Side-chain replacements in a minibinder against DnaK

A protein surface that mixes exposed hydrocarbon with charged groups poses a double problem: a binder has to cover the nonpolar parts while leaving each charge access to water or to a partner. The site studied here, on a sequence assigned to the molecular chaperone DnaK of Pseudomonadota, was such a surface. The binder was an 80-residue miniprotein with two helices joined by a loop.

Target sequence: MEIEQFRARLLAEQKETVAAIQQAQQSAAPVELDQSSVGRVSRIDAIQQQALAQGFLERLSVRKRKIEAAMARIDAGTYGLCCACHDDIEPERLNADPAVVFCRECATGR

Starting binder: SEIERLIHETWRQMTRTYRAIQEDERELARLEAEGSKGNIAEMVRLPKAIAENERKLLRLVYRYYVLVAENARLRAAAAQ

The predicted pose of the binder on its target:
């Protein structure tokens, strides 16, 4: 796969990730503290749902940073090199996730 | 209401997707600790499955909060 195809995929995913984070921030603004905003749940269930929601958003934030780092590697000319051993990352790994930073061997710790 | 039902359905999908990612990450970490003795096919499959589910989670989170915002707008309009 050409590096420009990876750049296009990363850019598209970045746009989606930013949109999802922004939508969540706008929707989670303190409009009201109403138990029914996420359904009829007890106080304990609402706390559990908030913890899960924080987990979702944390994963998106991490993904956003990984995408940014991958695009920076494209700009620096180091994209596709394993960050641990500096050998080429397997094409199938990059195709599955263009933001991976380790080859299969280094990801397994061997 | 219909929008509240969609919010609940989207939340359930988000929760299932998130838990599937966590489960696959735990399995991948277990296989990585085993090294080359582990199941090679799973070590190829799991990163792909995780990446696919992360993209799915992304889209579900967006949809969820769009629905939450629309529900809040409808409730505010009904209160006037």
């Amino acid at each position: 796969m050409e590096i420009e195809q990876f750049r296009a995929r990363l850019l598209a995913e970045q746009k989606e990730t930013v949109a999802a984070i922004q939508q969540a921030q706008q929707s989670a603004a303190p409009v009201e503290l109403d138990q029914s905003s996420v359904g009829r749940v007890s106080r304990i269930d609402a706390i559990q749902q908030q913890a899960l929601a924080q987990g979702f958003l944390e994963r998106l934030s991490v993904r956003k940073r990984k995408i940014e780092a991958a695009m920076a590697r494209i700009d620096a000319g180091t994209y596709g090199l394993c960050c641990a051993c500096h050998d080429d990352i397997e094409p199938e790994r990059l195709n599955a996730d263009p933001a991976v930073v380790f080859c299969r061997e280094c990801a397994t710790g061997r | 209401s219909e929008i509240e039902r969609l919010i609940h359905e989207t939340w359930r999908q988000m929760t299932r997707t998130y838990r599937a990612i966590q489960e696959d990450e735990r399995e991948l970490a277990r296989l990585e600790a085993e090294g080359s003795k582990g199941n090679i096919a799973e070590m190829v499959r799991l990163p792909k499955a995780i990446a696919e589910n992360e993209r799915k989670l992304l889209r579900l989170v967006y949809r969820y909060y769009v629905l939450v915002a629309e529900n809040a707008r409808l409730r505010a309009a009904a209160a006037q």

All structures and binding effects below came from computation and would have to be confirmed by experiment.

In the starting model, binder W11, M14 and Y18 on helix 1 gathered around target F56, while binder E25 and E54 formed salt bridges with target R59. On helix 2, binder L58, Y62 and Y65 lay along the target from E16 to S27, and binder K48 and A51 met target A96 and D97. Each candidate was built from and compared with the best design so far, called the reference.

The replacement W11R, on helix 1, scored far below the starting design. The tryptophan had rested against target Q49, L52, A53 and F56, and with arginine the binder could not be placed reliably. A flexible, charged side chain was probably a poor substitute for a broad ring on this largely nonpolar patch.

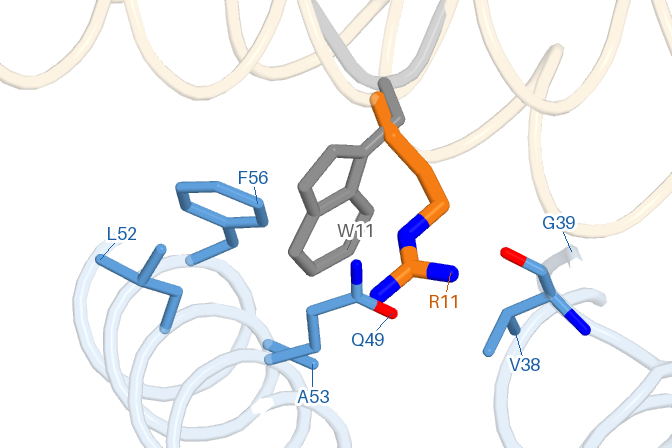
W11R laid onto the reference pose, with the old side chain gray, the new one orange and target residues, including Q49, L52, A53 and F56, blue. The close-ups each come from a single predicted structure, whose polar contacts are dashed; a bond that most other predictions lack is treated as absent in the text.

Together, I40F and A51I on helix 2 outperformed the reference in silico, and both were carried forward. Binder I40 had lacked a steady partner, whereas F40 lay against target R104. Position 51 still met target D97, now with more hydrocarbon, and binder R55 gained a salt bridge with target E16. Either larger side chain could have improved the fit, so the credit belonged to the pair.

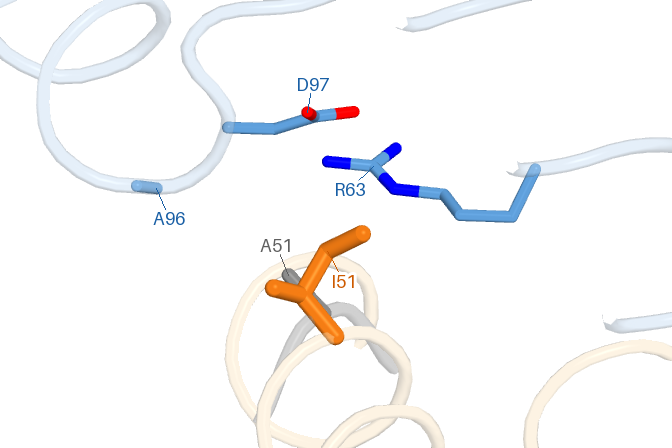
A51I beside target R63, A96 and D97.

A candidate combining W11L and L58Y underperformed severely in silico. Binder W11 had covered the patch around target F56, and binder L58 had faced target E16, T17 and L60. No dependable binding geometry emerged. The smaller side chain at 11, the bulkier one at 58, or both could have been responsible.

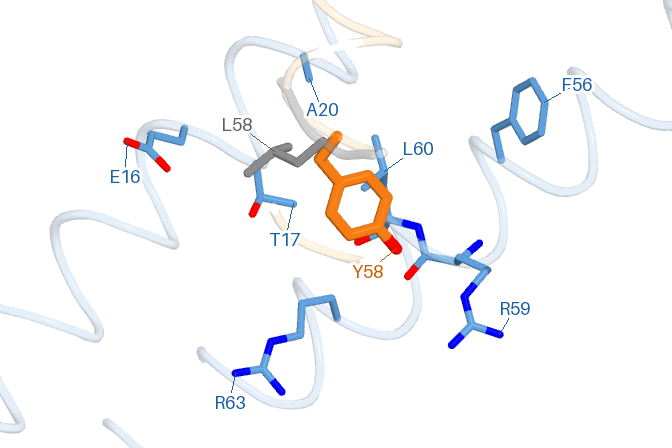
L58Y laid onto the reference pose, near target E16, T17, L60 and R63.

Y64M, on helix 2, was predicted to be strongly deleterious. The tyrosine had only grazed target V31, and methionine found no steady partner. The binder shifted, however: its W11 lost target A53 and F56, its L58 lost target T17, and its F40 picked up target E90, E92 and R93. The ring may have helped position the binder, since its direct contact seemed too slight to explain the loss.

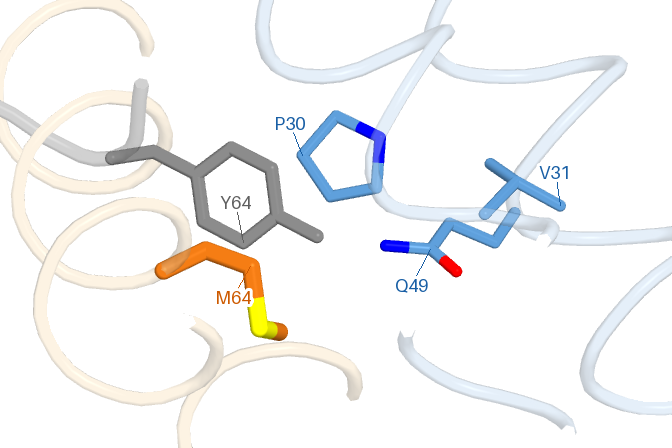
Y64M with target P30, V31 and Q49.

The helix 2 replacement E54Y scored far below the reference. Glutamate had formed a salt bridge with target R59, while tyrosine lay against target G55 and F56 in a different binding arrangement. The charge pair probably helped align the two proteins in a way that aromatic contact could not.

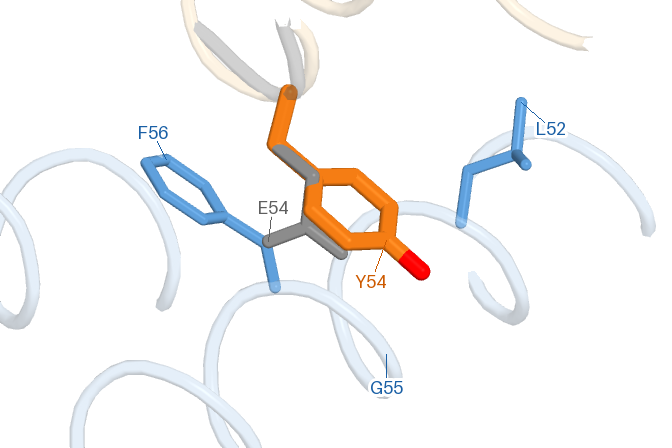
E54Y near target L52, G55 and F56, with the old binder laid onto the new pose.

P47L was predicted to be beneficial and joined the reference. Proline had made no steady target contact, whereas leucine reached target A96 and D97. Binder K37 gained target R104 and binder F40 gained target E90 and E92, although binder Y18 lost target G55 and binder L57 lost target F56. Added nonpolar contact may have helped, as may restoring to helix 2 the backbone hydrogen bond donor that proline lacks.

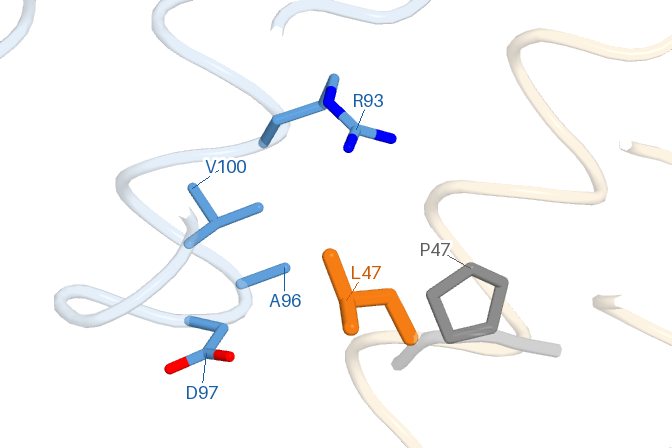
P47L facing target R93, A96, D97 and V100.

H8A, on helix 1, scored level with the reference and was not retained. Histidine had brushed target V38, and alanine lay just within reach of target S37 and V38. Such marginal contacts apparently gave the imidazole ring little to contribute.

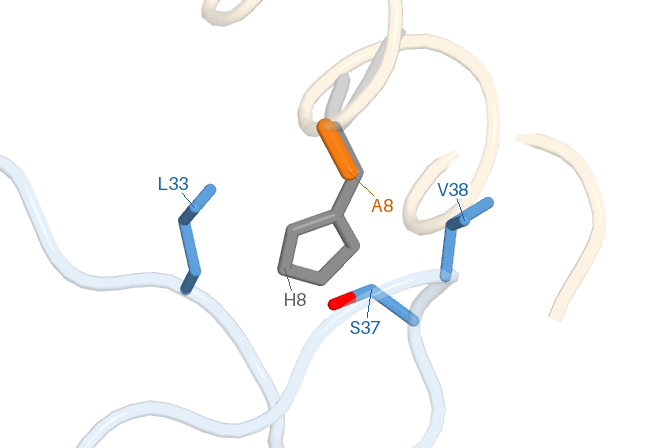
H8A near target L33, S37 and V38.

For V66Y, on helix 2, the prediction was neutral, and valine stayed. Both side chains rested against target Q23. The larger ring found no additional partner, which may explain why its extra surface brought no advantage.

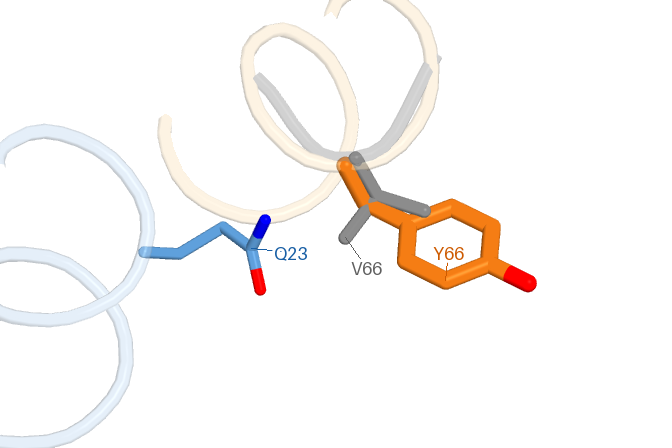
V66Y alongside target Q23.

The pair Y18Q and F40M roughly matched the reference in silico and was set aside. Binder Y18 had touched target L52, F56 and R59, of which glutamine kept only F56. Methionine at 40 held target E90, R93 and R104 but lost E92, and binder L57 regained target F56. Neither ring appeared essential, though opposing effects could have cancelled.

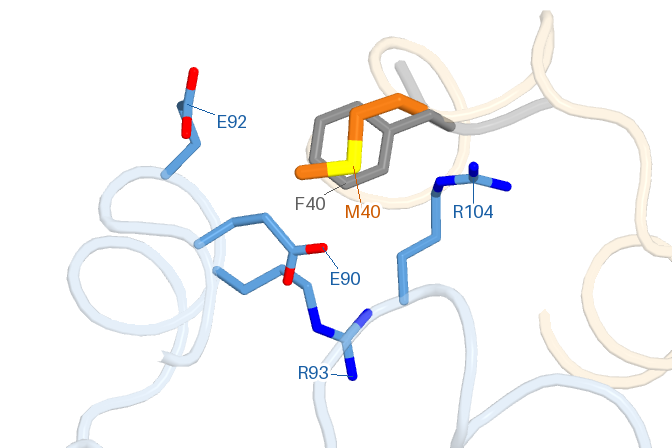
F40M among target E90, E92, R93 and R104.

E4F, near the start of helix 1, was predicted to be neutral and was not adopted. Glutamate had no steady partner, while phenylalanine reached target L33. The pairing was chemically sensible, but a new contact at the edge of the site evidently added little.

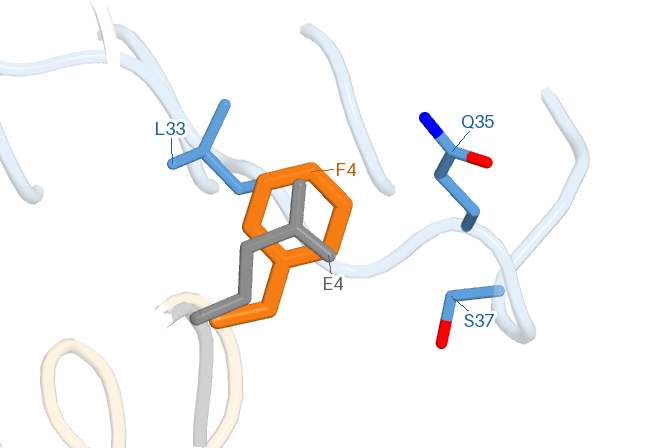
E4F with target L33, Q35 and S37.

With K48D on helix 2, the candidate underperformed in silico by a wide margin. Lysine had lightly touched target A96, and aspartate instead skimmed target R93. Nearby contacts rearranged: binder F40 traded target E90 for E105 and T108, binder V44 gained target R104, and binder E32 and K37 lost target A107 and R104, respectively. A negative charge may have been unwelcome near target E92 and D97, and aspartate also supports helices poorly.

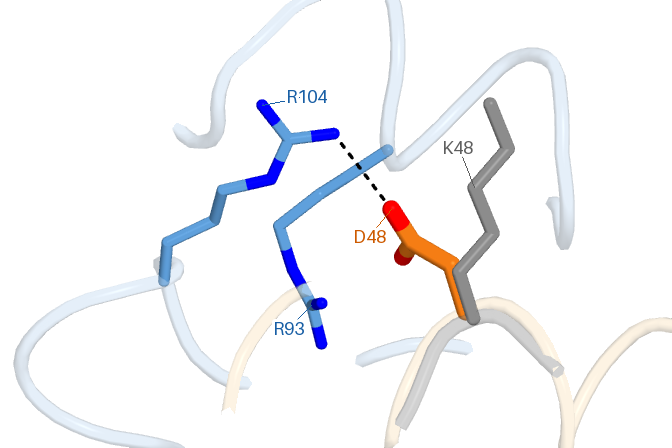
K48D near target R93 and R104, with the old binder laid onto the new pose.

The loop replacement S36D scored about the same as the reference, which kept its serine. A backbone hydrogen bond with target R104 gave way to a glancing contact. Either that bond mattered little or attraction between aspartate and arginine made up for it.

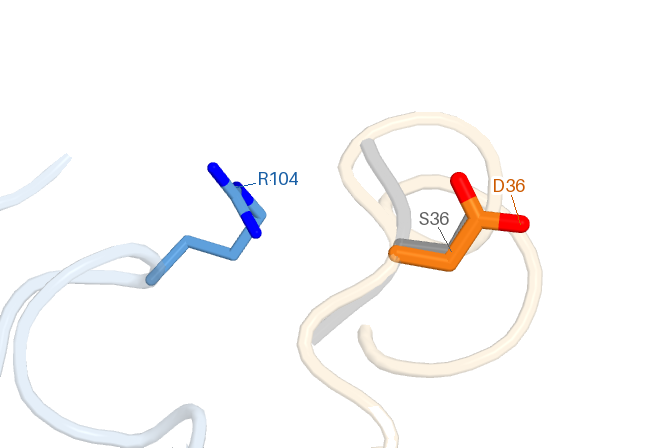
S36D next to target R104.

L47I made no appreciable difference in silico, so leucine remained. Isoleucine kept the contact with target A96 and lost that with D97. This suggested that the earlier gain at position 47 owed more to removing proline or covering target A96 than to reaching target D97.

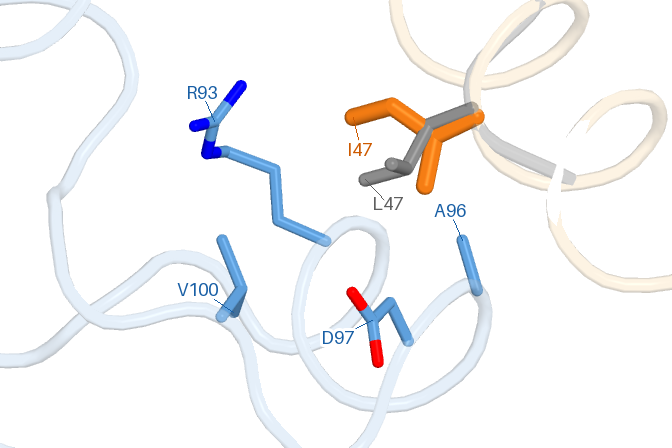
L47I opposite target R93, A96, D97 and V100.

L58T, on helix 2, scored above the reference and was carried forward. By this stage leucine contacted only target E16, whereas threonine met both E16 and T17. A smaller side chain bearing a hydroxyl plausibly suited these polar neighbors better, although no new hydrogen bond was identified.

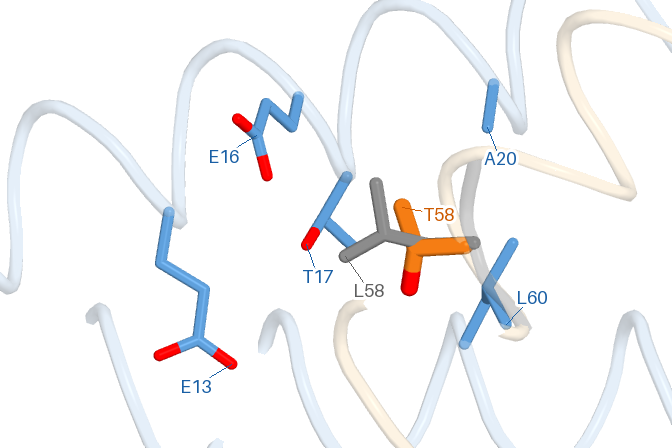
L58T with target E13, E16, T17, A20 and L60.

Tested on this updated reference, W11R was predicted to be strongly deleterious. Tryptophan had still covered target Q49, L52, A53 and F56, and arginine again left the binder without a credible placement. The gains on helix 2 had apparently not relieved its dependence on this helix 1 contact.

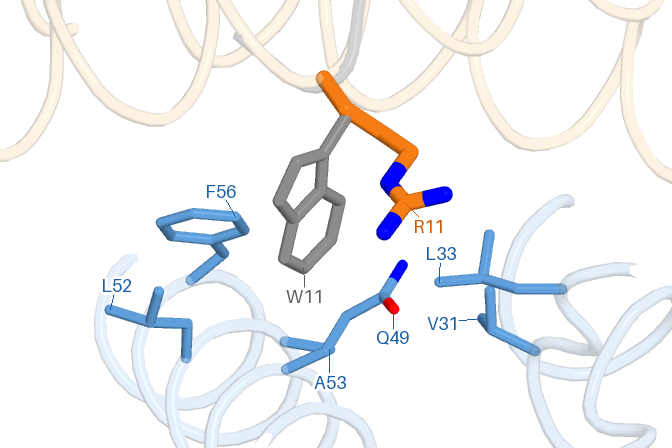
W11R laid onto the reference pose, among target V31, L33, Q49, L52, A53 and F56.

Combining E32Q on helix 1 with Y65E on helix 2 gave a candidate that scored far below the reference. Binder E32 had touched target A107 and shared a backbone-to-backbone hydrogen bond with target G109. Binder Y65 had lain across target Q23, A24 and S27, with a backbone hydrogen bond to S27. The new complex could not be modelled with confidence. Exchanging a ring for a carboxylate was chemically the more drastic change, but neither replacement was tested alone.

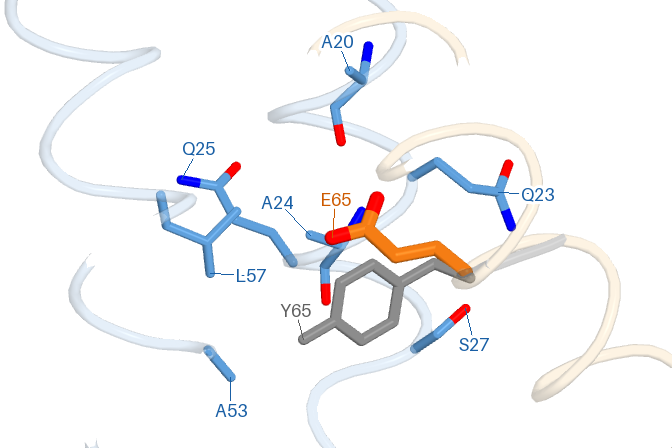
Y65E laid onto the reference pose, near target Q23, A24 and S27.

T58Y underperformed the reference in silico. Threonine had contacted target E16 and T17; tyrosine reached target E13, T17, L60 and R63 but lost E16, and binder M43 lost target T108. The ring may have been too bulky to let the helix settle, even though it touched more of the target.

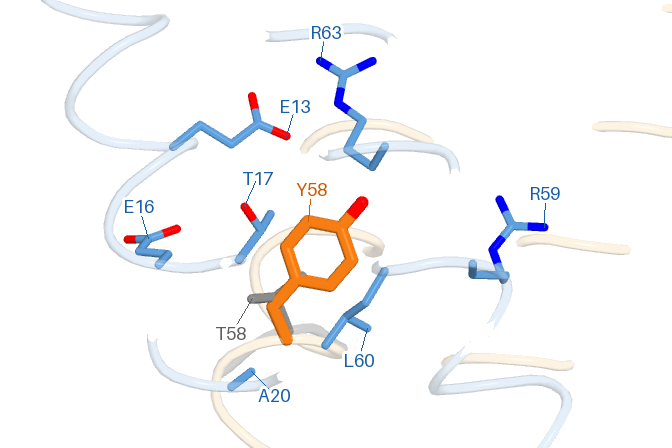
T58Y among target E13, E16, T17, L60 and R63.

In the loop, K37Q was predicted to be neutral and was not kept. Lysine and glutamine both made only slight contact with target R104, so removing a positive charge near that arginine seemed to matter little.

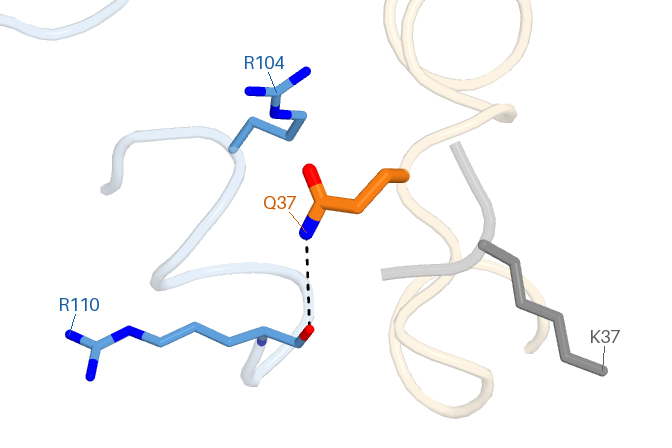
K37Q near target R104 and R110, with the old binder laid onto the new pose.

F40I, which restored the starting residue, scored on a par with the reference, and phenylalanine stayed. The ring had contacted target E90, E92, R93 and R104; isoleucine kept only R104, while binder E32 gained target T108. The ring thus appeared dispensable here. That hinted at A51I as the useful half of the earlier pair, though the binder had since changed at other positions.

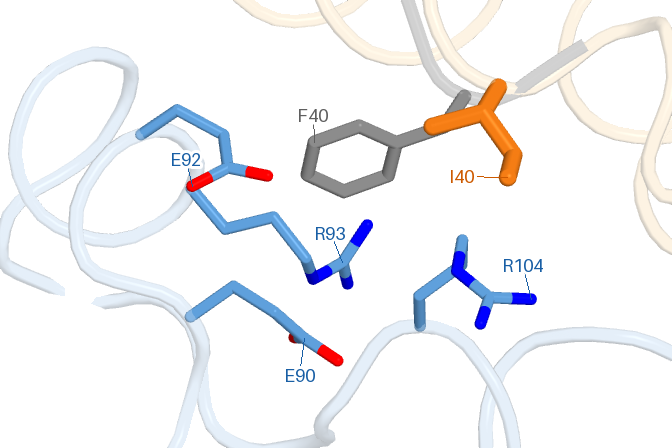
F40I beside target E90, E92, R93 and R104.

The best design overall carried I40F, P47L, A51I and L58T. It far outperformed the start in silico, and its interface was predicted with confidence.

Final binder: SEIERLIHETWRQMTRTYRAIQEDERELARLEAEGSKGNFAEMVRLLKAIIENERKLTRLVYRYYVLVAENARLRAAAAQ

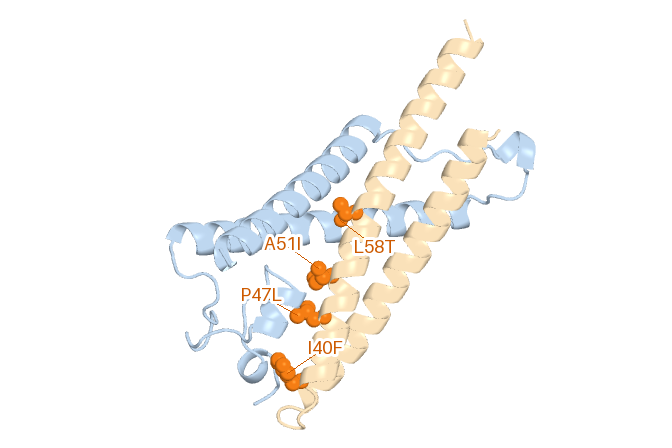
The whole final complex, with the target pale blue, the binder pale orange and side chains that differ from the start as orange spheres.

Against this target, the predictions favored a broad aromatic side chain, tryptophan, at binder position 11 over target L52, A53 and F56, and an acidic one at 54 paired with target R59. They also favored keeping binder K48 and Y64 despite their modest contacts. Binder Y65 against target Q23, A24 and S27 was probably another support, though it was only ever replaced along with binder E32. Elsewhere on helix 2, they favored leucine or isoleucine at 47 beside target A96, a small polar threonine at 58 against target E16 and T17, and, less certainly, isoleucine at 51. Binder positions 4, 8, 36, 37, 40 and 66 tolerated the replacements tried, as did 18 within a pair.

The choices to avoid, by the same predictions, were arginine at binder position 11, proline at 47, aspartate at 48, tyrosine at 54 or 58, and methionine at 64. Extra contacts alone were a poor guide to predicted binding, which seemed to depend more on matching each side chain's size, charge and helix preference to its surroundings.